# Shaping a minibinder against a LytTR-type domain

The target is an HTH LytTR-type domain-containing protein from Paenibacillus sp. 598K, possibly represented here by a single domain: MHFLAVTLDAEGKSGIINVKVSDVTHLESDSPTMVAVHTSDRKYFVMGSIKYFTGVLEASGYEFFLSDKGTLVNLNYVIRVDTGLMILHLSNGKKTYYSRNKKDQLLSTLSLRGI

The starting design is a helical minibinder of 74 residues: DELAEMLREIVEDGGDVEEVVRRAAEDRARGVLLYRALQRASAKVRVRAVDFAEENGLKRLLEVMELLNEEDDQ

Co-folded model of the target and the binder:
């Protein structure tokens, strides 16, 4: 079980909050040095890059997928793929997206999970 | 055509996505035009358009989008 140490604001003025990695639905680039961390409840922020967190989460045994250059999605939360508009529907009712060049890899990965 | 100009705007820089979606919900043909424009729009615009349609219960538009998505998926 792992946690991310995040903040409520991108400016770092709200203090440290620990978020379980398993509660994260997706990560999204906010700036070159800041990543937005999404849960079912809200958005948080952490310093880093999508590239950095791709490696961190894979090495820690979590099943995230780089759906876009700036987006890393937790496959445990994906329930439906909209292939025409390149939208991922998440189990919390929220949506994220994937780039067209990731479509085949994404669908192949999701088919192994029964989606 | 006012809709055509609005569609061009959301593809290029976002425009007023919610107004375009509202206009596109008026009939099936407009819904198809919106869907094809969204395929060329940014991810943020695509997500916002679908969110808006769902939030406002635009059933005809959502059915058109679903049919086109199934057609493209083949």
């Amino acid at each position: 079980m792992h946690f991310l140490a995040v903040t409520l604001d991108a400016e770092g003025k709200s203090g440290i909050i620990n978020v379980k990695v398993s509660d994260v639905t997706h990560l999204e680039s906010d700036s070159p040095t800041m990543v937005a961390v999404h849960t079912s409840d809200r958005k948080y922020f952490v310093m880093g890059s999508i590239k950095y967190f791709t490696g961190v989460l894979e090495a820690s045994g979590y099943e995230f997928f780089l759906s876009d250059k700036g987006t890393l999605v937790n496959l445990n939360y994906v329930i439906r793929v909209d292939t025409g508009l390149m939208i991922l529907h998440l189990s919390n009712g929220k949506k994220t997206y994937y780039s067209r060049n990731k479509k085949d890899q994404l669908l192949s990965t999701l088919s192994l999970r029964g989606i | 055509d006012e809709l055509a100009e609005m569609l061009r705007e959301i593809v290029e820089d976002g425009g007023d996505v919610e107004e375009v979606v509202r206009r596109a919900a008026e009939d099936r043909a407009r819904g198809v035009l919106l869907y094809r424009a969204l395929q060329r729009a940014s991810a943020k615009v695509r997500v916002r358009a679908v969110d808006f349609a769902e939030e406002n219960g635009l059933k005809r538009l959502l059915e058109v989008m679903e049919l086109l998505n199934e057609e493209d998926d083949q």

The site centres on a target loop, T83–G84–L85, and on nearby strand residues, including D82, M86, I87, K95 and Y97. Helix 3 of the binder meets the loop through Y35 and Q39. Helix 4 lies along the strands, presenting A43, R46, V47, V50, D51 and E54. Binder N69 in helix 5 and D73 just beyond it reach the target's D82–G84 stretch.

All structures and binding effects described here come from a predictive model, not from experiments. Each design is compared with the parent sequence, the best one so far, and a mutation is carried forward only if it improves on that parent.

## Helix 1

The mutation A4→L leaves predicted binding essentially unchanged. Neither alanine nor leucine at this helix 1 position makes a lasting contact with the target, so the extra hydrophobic surface has no partner across the interface. The parent sequence keeps A4.

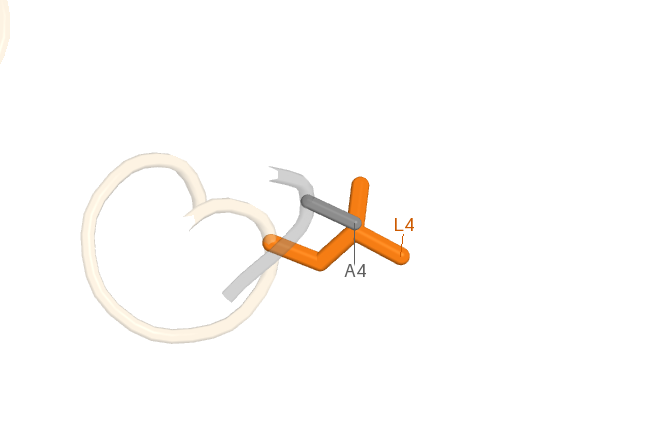
The A4→L site, with no target residue near enough to draw; in the close-ups, the old side chain is gray, the new one orange and target residues blue. Dashes in these pictures mark polar contacts in a single prediction; some don't hold up in repeat predictions, and the text doesn't count them.

## Helix 4 and the target strands

With A43→F, predicted affinity is lower. The small methyl group of A43 rests against target Y97, whereas the phenylalanine design cannot be placed on the target with confidence. Pairing aromatic rings can be favorable, but it takes space, and the helix probably sits too close to Y97 to admit another ring.

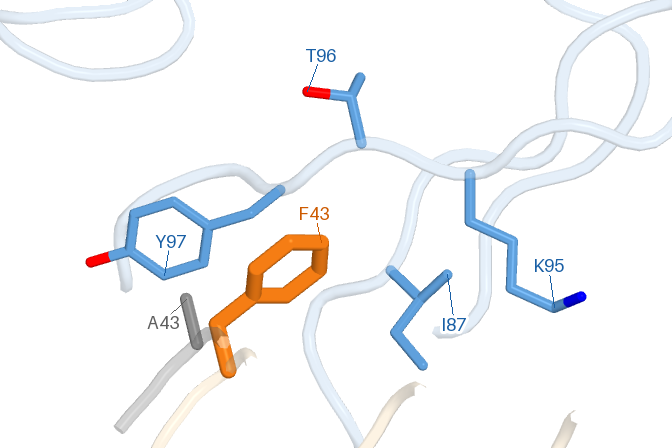
A43→F with target I87, K95, T96 and Y97.

A43→R also weakens the modelled interaction. Arginine is flexible and can stack its charged end on a tyrosine ring, yet no reliable complex emerges to replace the contact between alanine and Y97. Since both an aromatic and a charged replacement fare worse, their shared bulk is the likely cause. A43 stays.

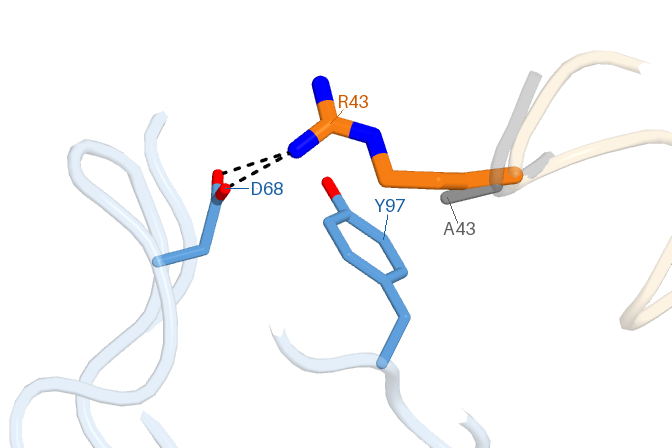
A43→R with target D68 and Y97.

One helical turn along, V47→F makes the design less likely to bind, by the model. Valine touches target I87, a natural pairing of branched aliphatic side chains. With phenylalanine the binding geometry becomes uncertain. The position remains hydrophobic, which suggests that the difficulty lies in fitting a broad, rigid ring against the strands.

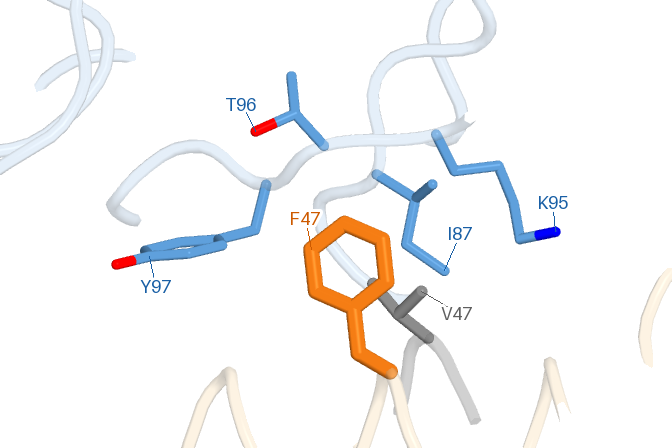
V47→F with target I87, K95, T96 and Y97.

## Helix 3 and the target loop

Predicted binding is reduced by Q39→E. The binder's glutamine forms a hydrogen bond with the backbone of target G84, and the glutamate design has no dependable placement. These side chains are nearly identical in shape, but glutamate is charged and lacks the amide group that donates hydrogen bonds. Either difference could make it a poor partner for the loop backbone.

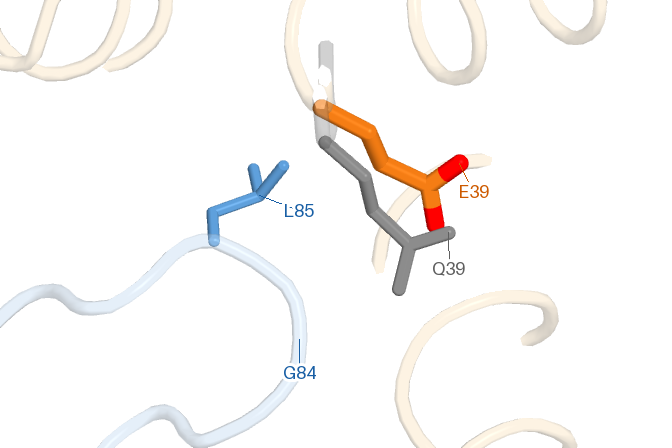
Q39→E with target G84 and L85.

Y35→L gives a lower predicted affinity. In the parent sequence, the tyrosine lies against target G84 and L85; with leucine, the model cannot settle on a complex. Glycine has no side chain and so exposes a patch of backbone that a flat ring can cover. Leucine, shorter and branched, probably covers it less well.

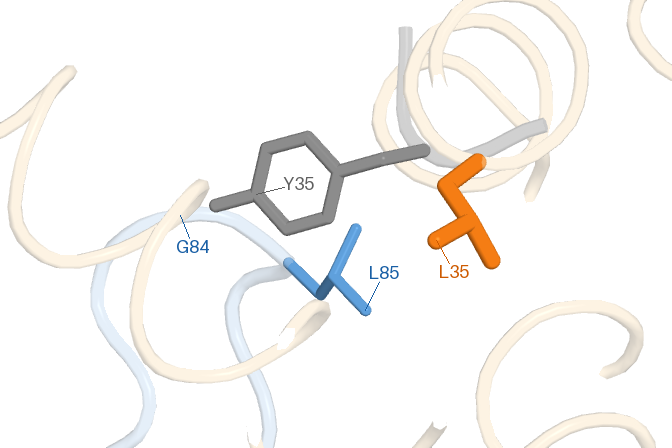
Y35→L, overlaid on the parent's pose, with target G84 and L85.

For G31→A, the modelled interaction is about as strong as before. Alanine generally favors a helix more than glycine does, but neither residue at this point in helix 3 holds a contact with the target. Any gain in helix stability does not show in predicted binding, and G31 is retained.

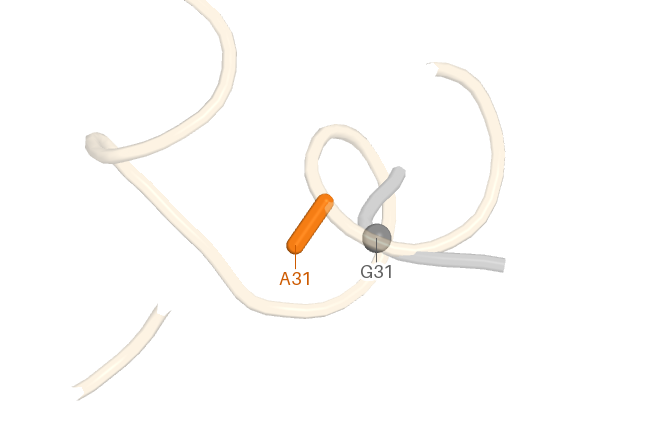
G31→A, with no target residue close enough to be drawn.

Y35→P sharply reduces predicted binding. The aromatic contact with target G84 and L85 is removed, and the binder's position is no longer well defined. Proline also lacks the backbone NH needed for helical hydrogen bonding. It may therefore distort helix 3 as well as remove the ring, which would explain why it fares worse than leucine.

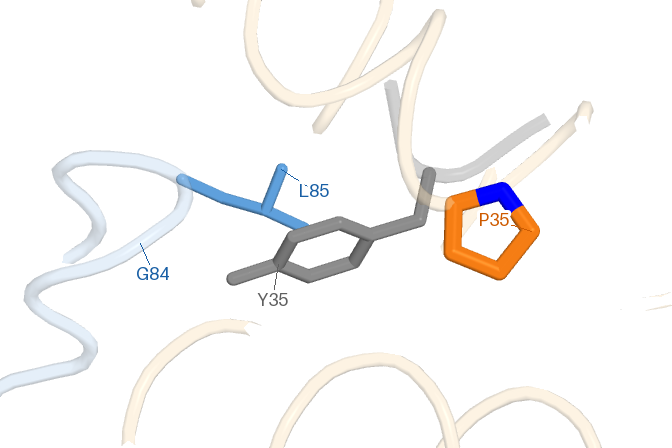
Y35→P, overlaid on the parent's pose, with target G84 and L85.

## Around target K95

The modelled interaction gets weaker with D51→I. In helix 4, D51 forms a salt bridge with target K95. Isoleucine still touches that lysine but cannot pair with its charge, and elsewhere binder R46 loses contact with target M86. Nonpolar contact appears to be a poor exchange for the salt bridge.

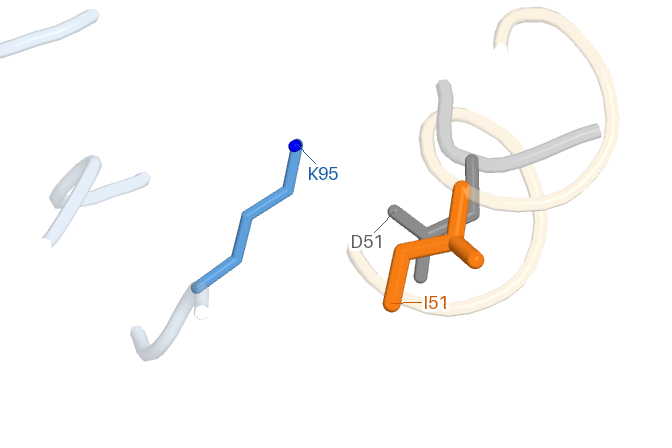
D51→I with target K95.

Reversing the charge through D51→K likewise lowers predicted affinity. A positive side chain now replaces the salt-bridge partner of target K95, and the model offers no trustworthy arrangement of the chains. Repulsion may contribute, but both mutations at this position remove the negative charge, the simplest explanation for both results. The parent sequence is still the starting design.

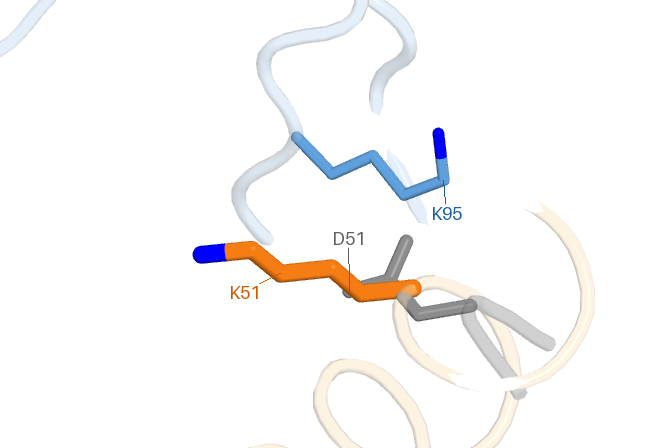
D51→K with target K95.

## Around target G84 and L85

M65→F improves predicted binding. The methionine in helix 5 has no persistent contact with the target, while phenylalanine just grazes L85. A rigid hydrophobic ring suits the neighborhood of a leucine, though so light a touch may not explain the whole gain. The ring might also help brace the binder's helices. This design becomes the parent sequence.

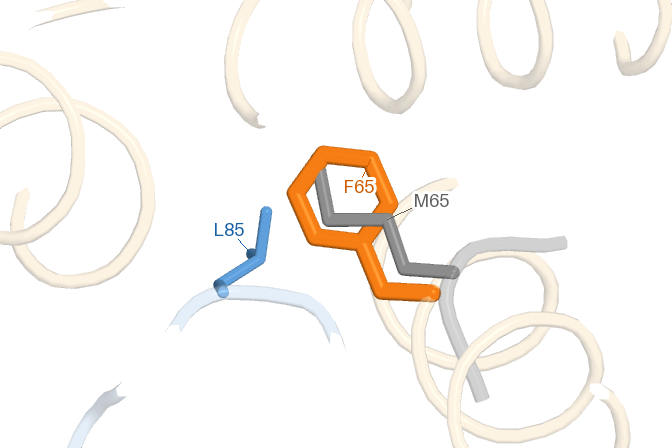
M65→F with target L85.

In this new parent, R46→H makes binding far less likely, by the model. From helix 4, arginine forms a hydrogen bond with the backbone of target L85 and also lies against L85 and M86. The histidine design yields no convincing complex. Its short, mostly neutral side chain probably cannot reproduce arginine's combination of a long contact surface and a hydrogen-bonding tip.

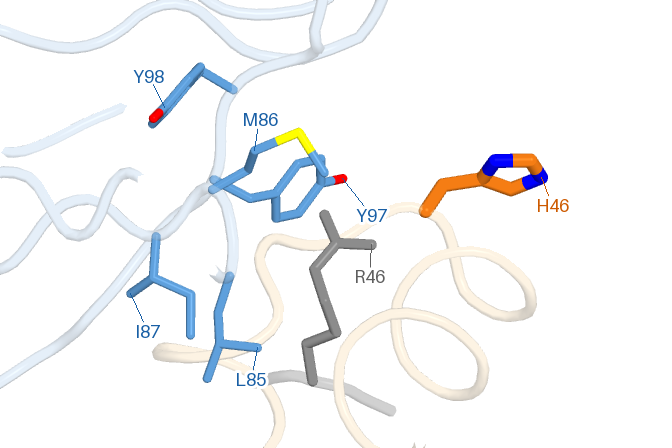
R46→H, overlaid on the parent's pose, with target L85, M86, I87, Y97 and Y98.

Predicted affinity is much lower after Q39→N. Asparagine keeps the amide group with which glutamine bonds to the backbone of target G84, but it is shorter by a methylene, and the binder's placement becomes unreliable. Read alongside Q39→E, this suggests that the position needs both a neutral amide and enough length to reach the loop.

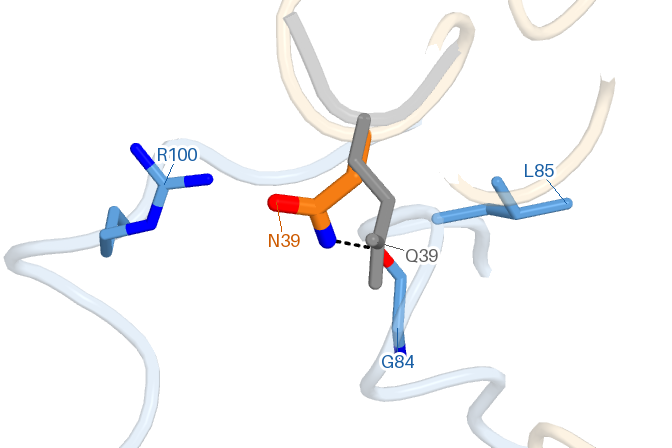
Q39→N with target G84, L85 and R100.

## Hydrophobic contacts across the loop and strands

V50→I reduces predicted binding. The valine in helix 4 touches target I87 and K95, whereas isoleucine touches L85 instead. The backbone of binder Q39 gains a hydrogen bond to target R100, but binder N69 loses its bond to the backbone of T83. These scattered changes suggest that the added carbon shifts the binder into a less favorable fit. V50 is kept.

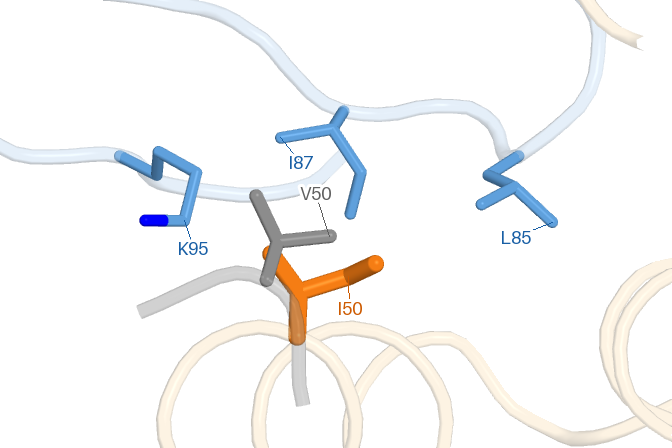
V50→I with target L85, I87 and K95.

With Y35→F, the modelled interaction gets much stronger. Phenylalanine covers target G84 and L85 just as tyrosine does, and the contacts change elsewhere. Binder N69 gains hydrogen bonds to target D82 and the backbone of L85, and binder D72 comes to rest against G84. In exchange, N69 loses its hydrogen bond to the T83 backbone, binder D73 loses its bond to T83, and binder V47 parts from I87.

The only chemical difference is tyrosine's hydroxyl group, whose removal may let helix 5 settle more favorably on the loop. Taken with the leucine and proline designs, the result points to the flat ring as the useful part of this residue. F35 joins F65 in the parent sequence.

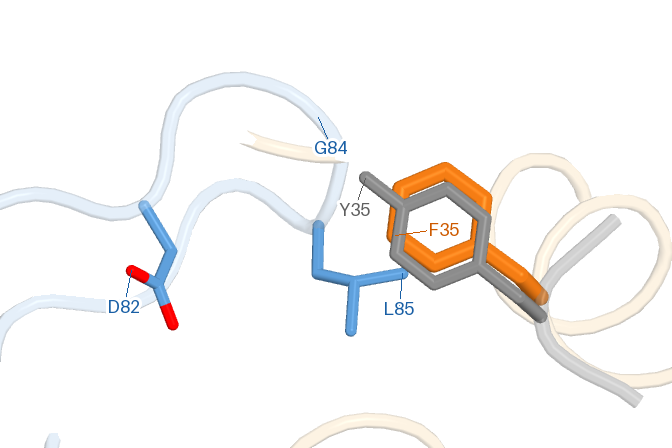
Y35→F with target D82, G84 and L85.

V47→I raises predicted affinity. In the current parent, valine touches only target Y97. Isoleucine keeps that contact, restores the one with I87 and extends to K95 and T96. A slightly longer aliphatic side chain seems to fill space against the strands without the awkward bulk of phenylalanine, although that mutation was tested in an earlier parent. The same valine-to-isoleucine change lowers predicted binding at position 50, so its value depends on the local space. I47 is carried forward.

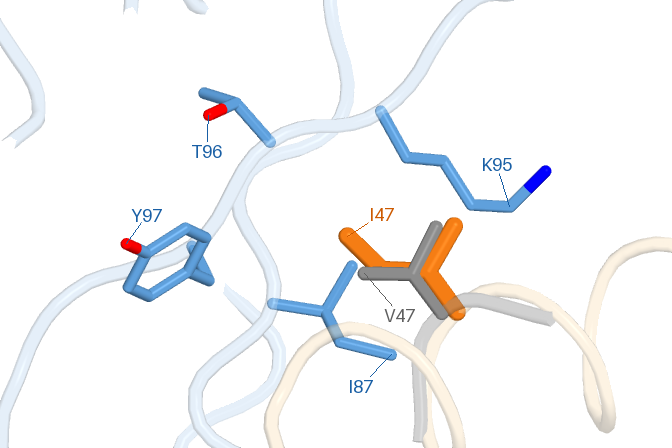
V47→I with target I87, K95, T96 and Y97.

## The assembled interface

The best design overall combines Y35→F/V47→I/M65→F. Its predicted binding is greatly improved over the start, and the model is confident in its interface.

Its sequence is: DELAEMLREIVEDGGDVEEVVRRAAEDRARGVLLFRALQRASAKVRIRAVDFAEENGLKRLLEVFELLNEEDDQ

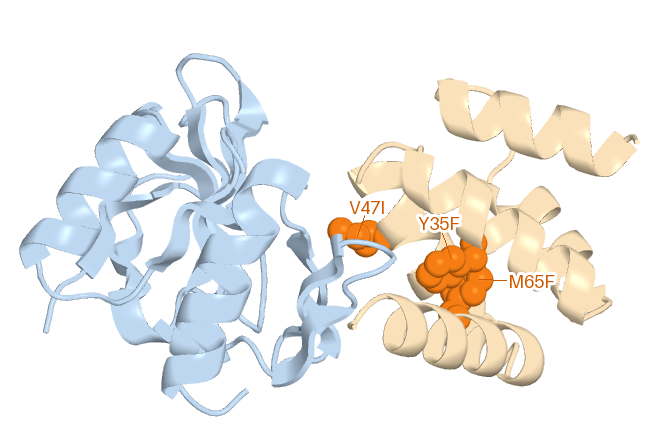
The whole final complex, with the target pale blue, the binder pale orange and the side chains that differ from the start shown as orange spheres.

At the target's G84–L85 loop, the predictions favor aromatic rings beside precisely placed polar groups. Binder position 35 does best with phenylalanine, and F65 adds hydrophobic contact with L85. Q39 and R46 supply long side chains that form hydrogen bonds with the loop backbone. In the final complex, binder N69 bonds to target D82 and the loop backbone, D72 and D73 bond to T83, and D72 forms a salt bridge with target K103, although none of these binder positions is tested by mutation.

Along the target strands, the predictions favor closely matched sizes: alanine at binder position 43 against Y97, isoleucine at 47 across I87 and K95–Y97, and valine at 50 against I87 and K95. Target K95 is best met by negative charge, supplied by D51 and the untested E54.

The predictions argue against bulky residues at binder position 43, a ring at 47, enlarging 50 and removing the charge at 51. They also disfavor leucine or proline at 35, shorter side chains at 39 or 46, and an acid at 39. The mutations tried away from the interface, at positions 4 and 31, bring no predicted benefit.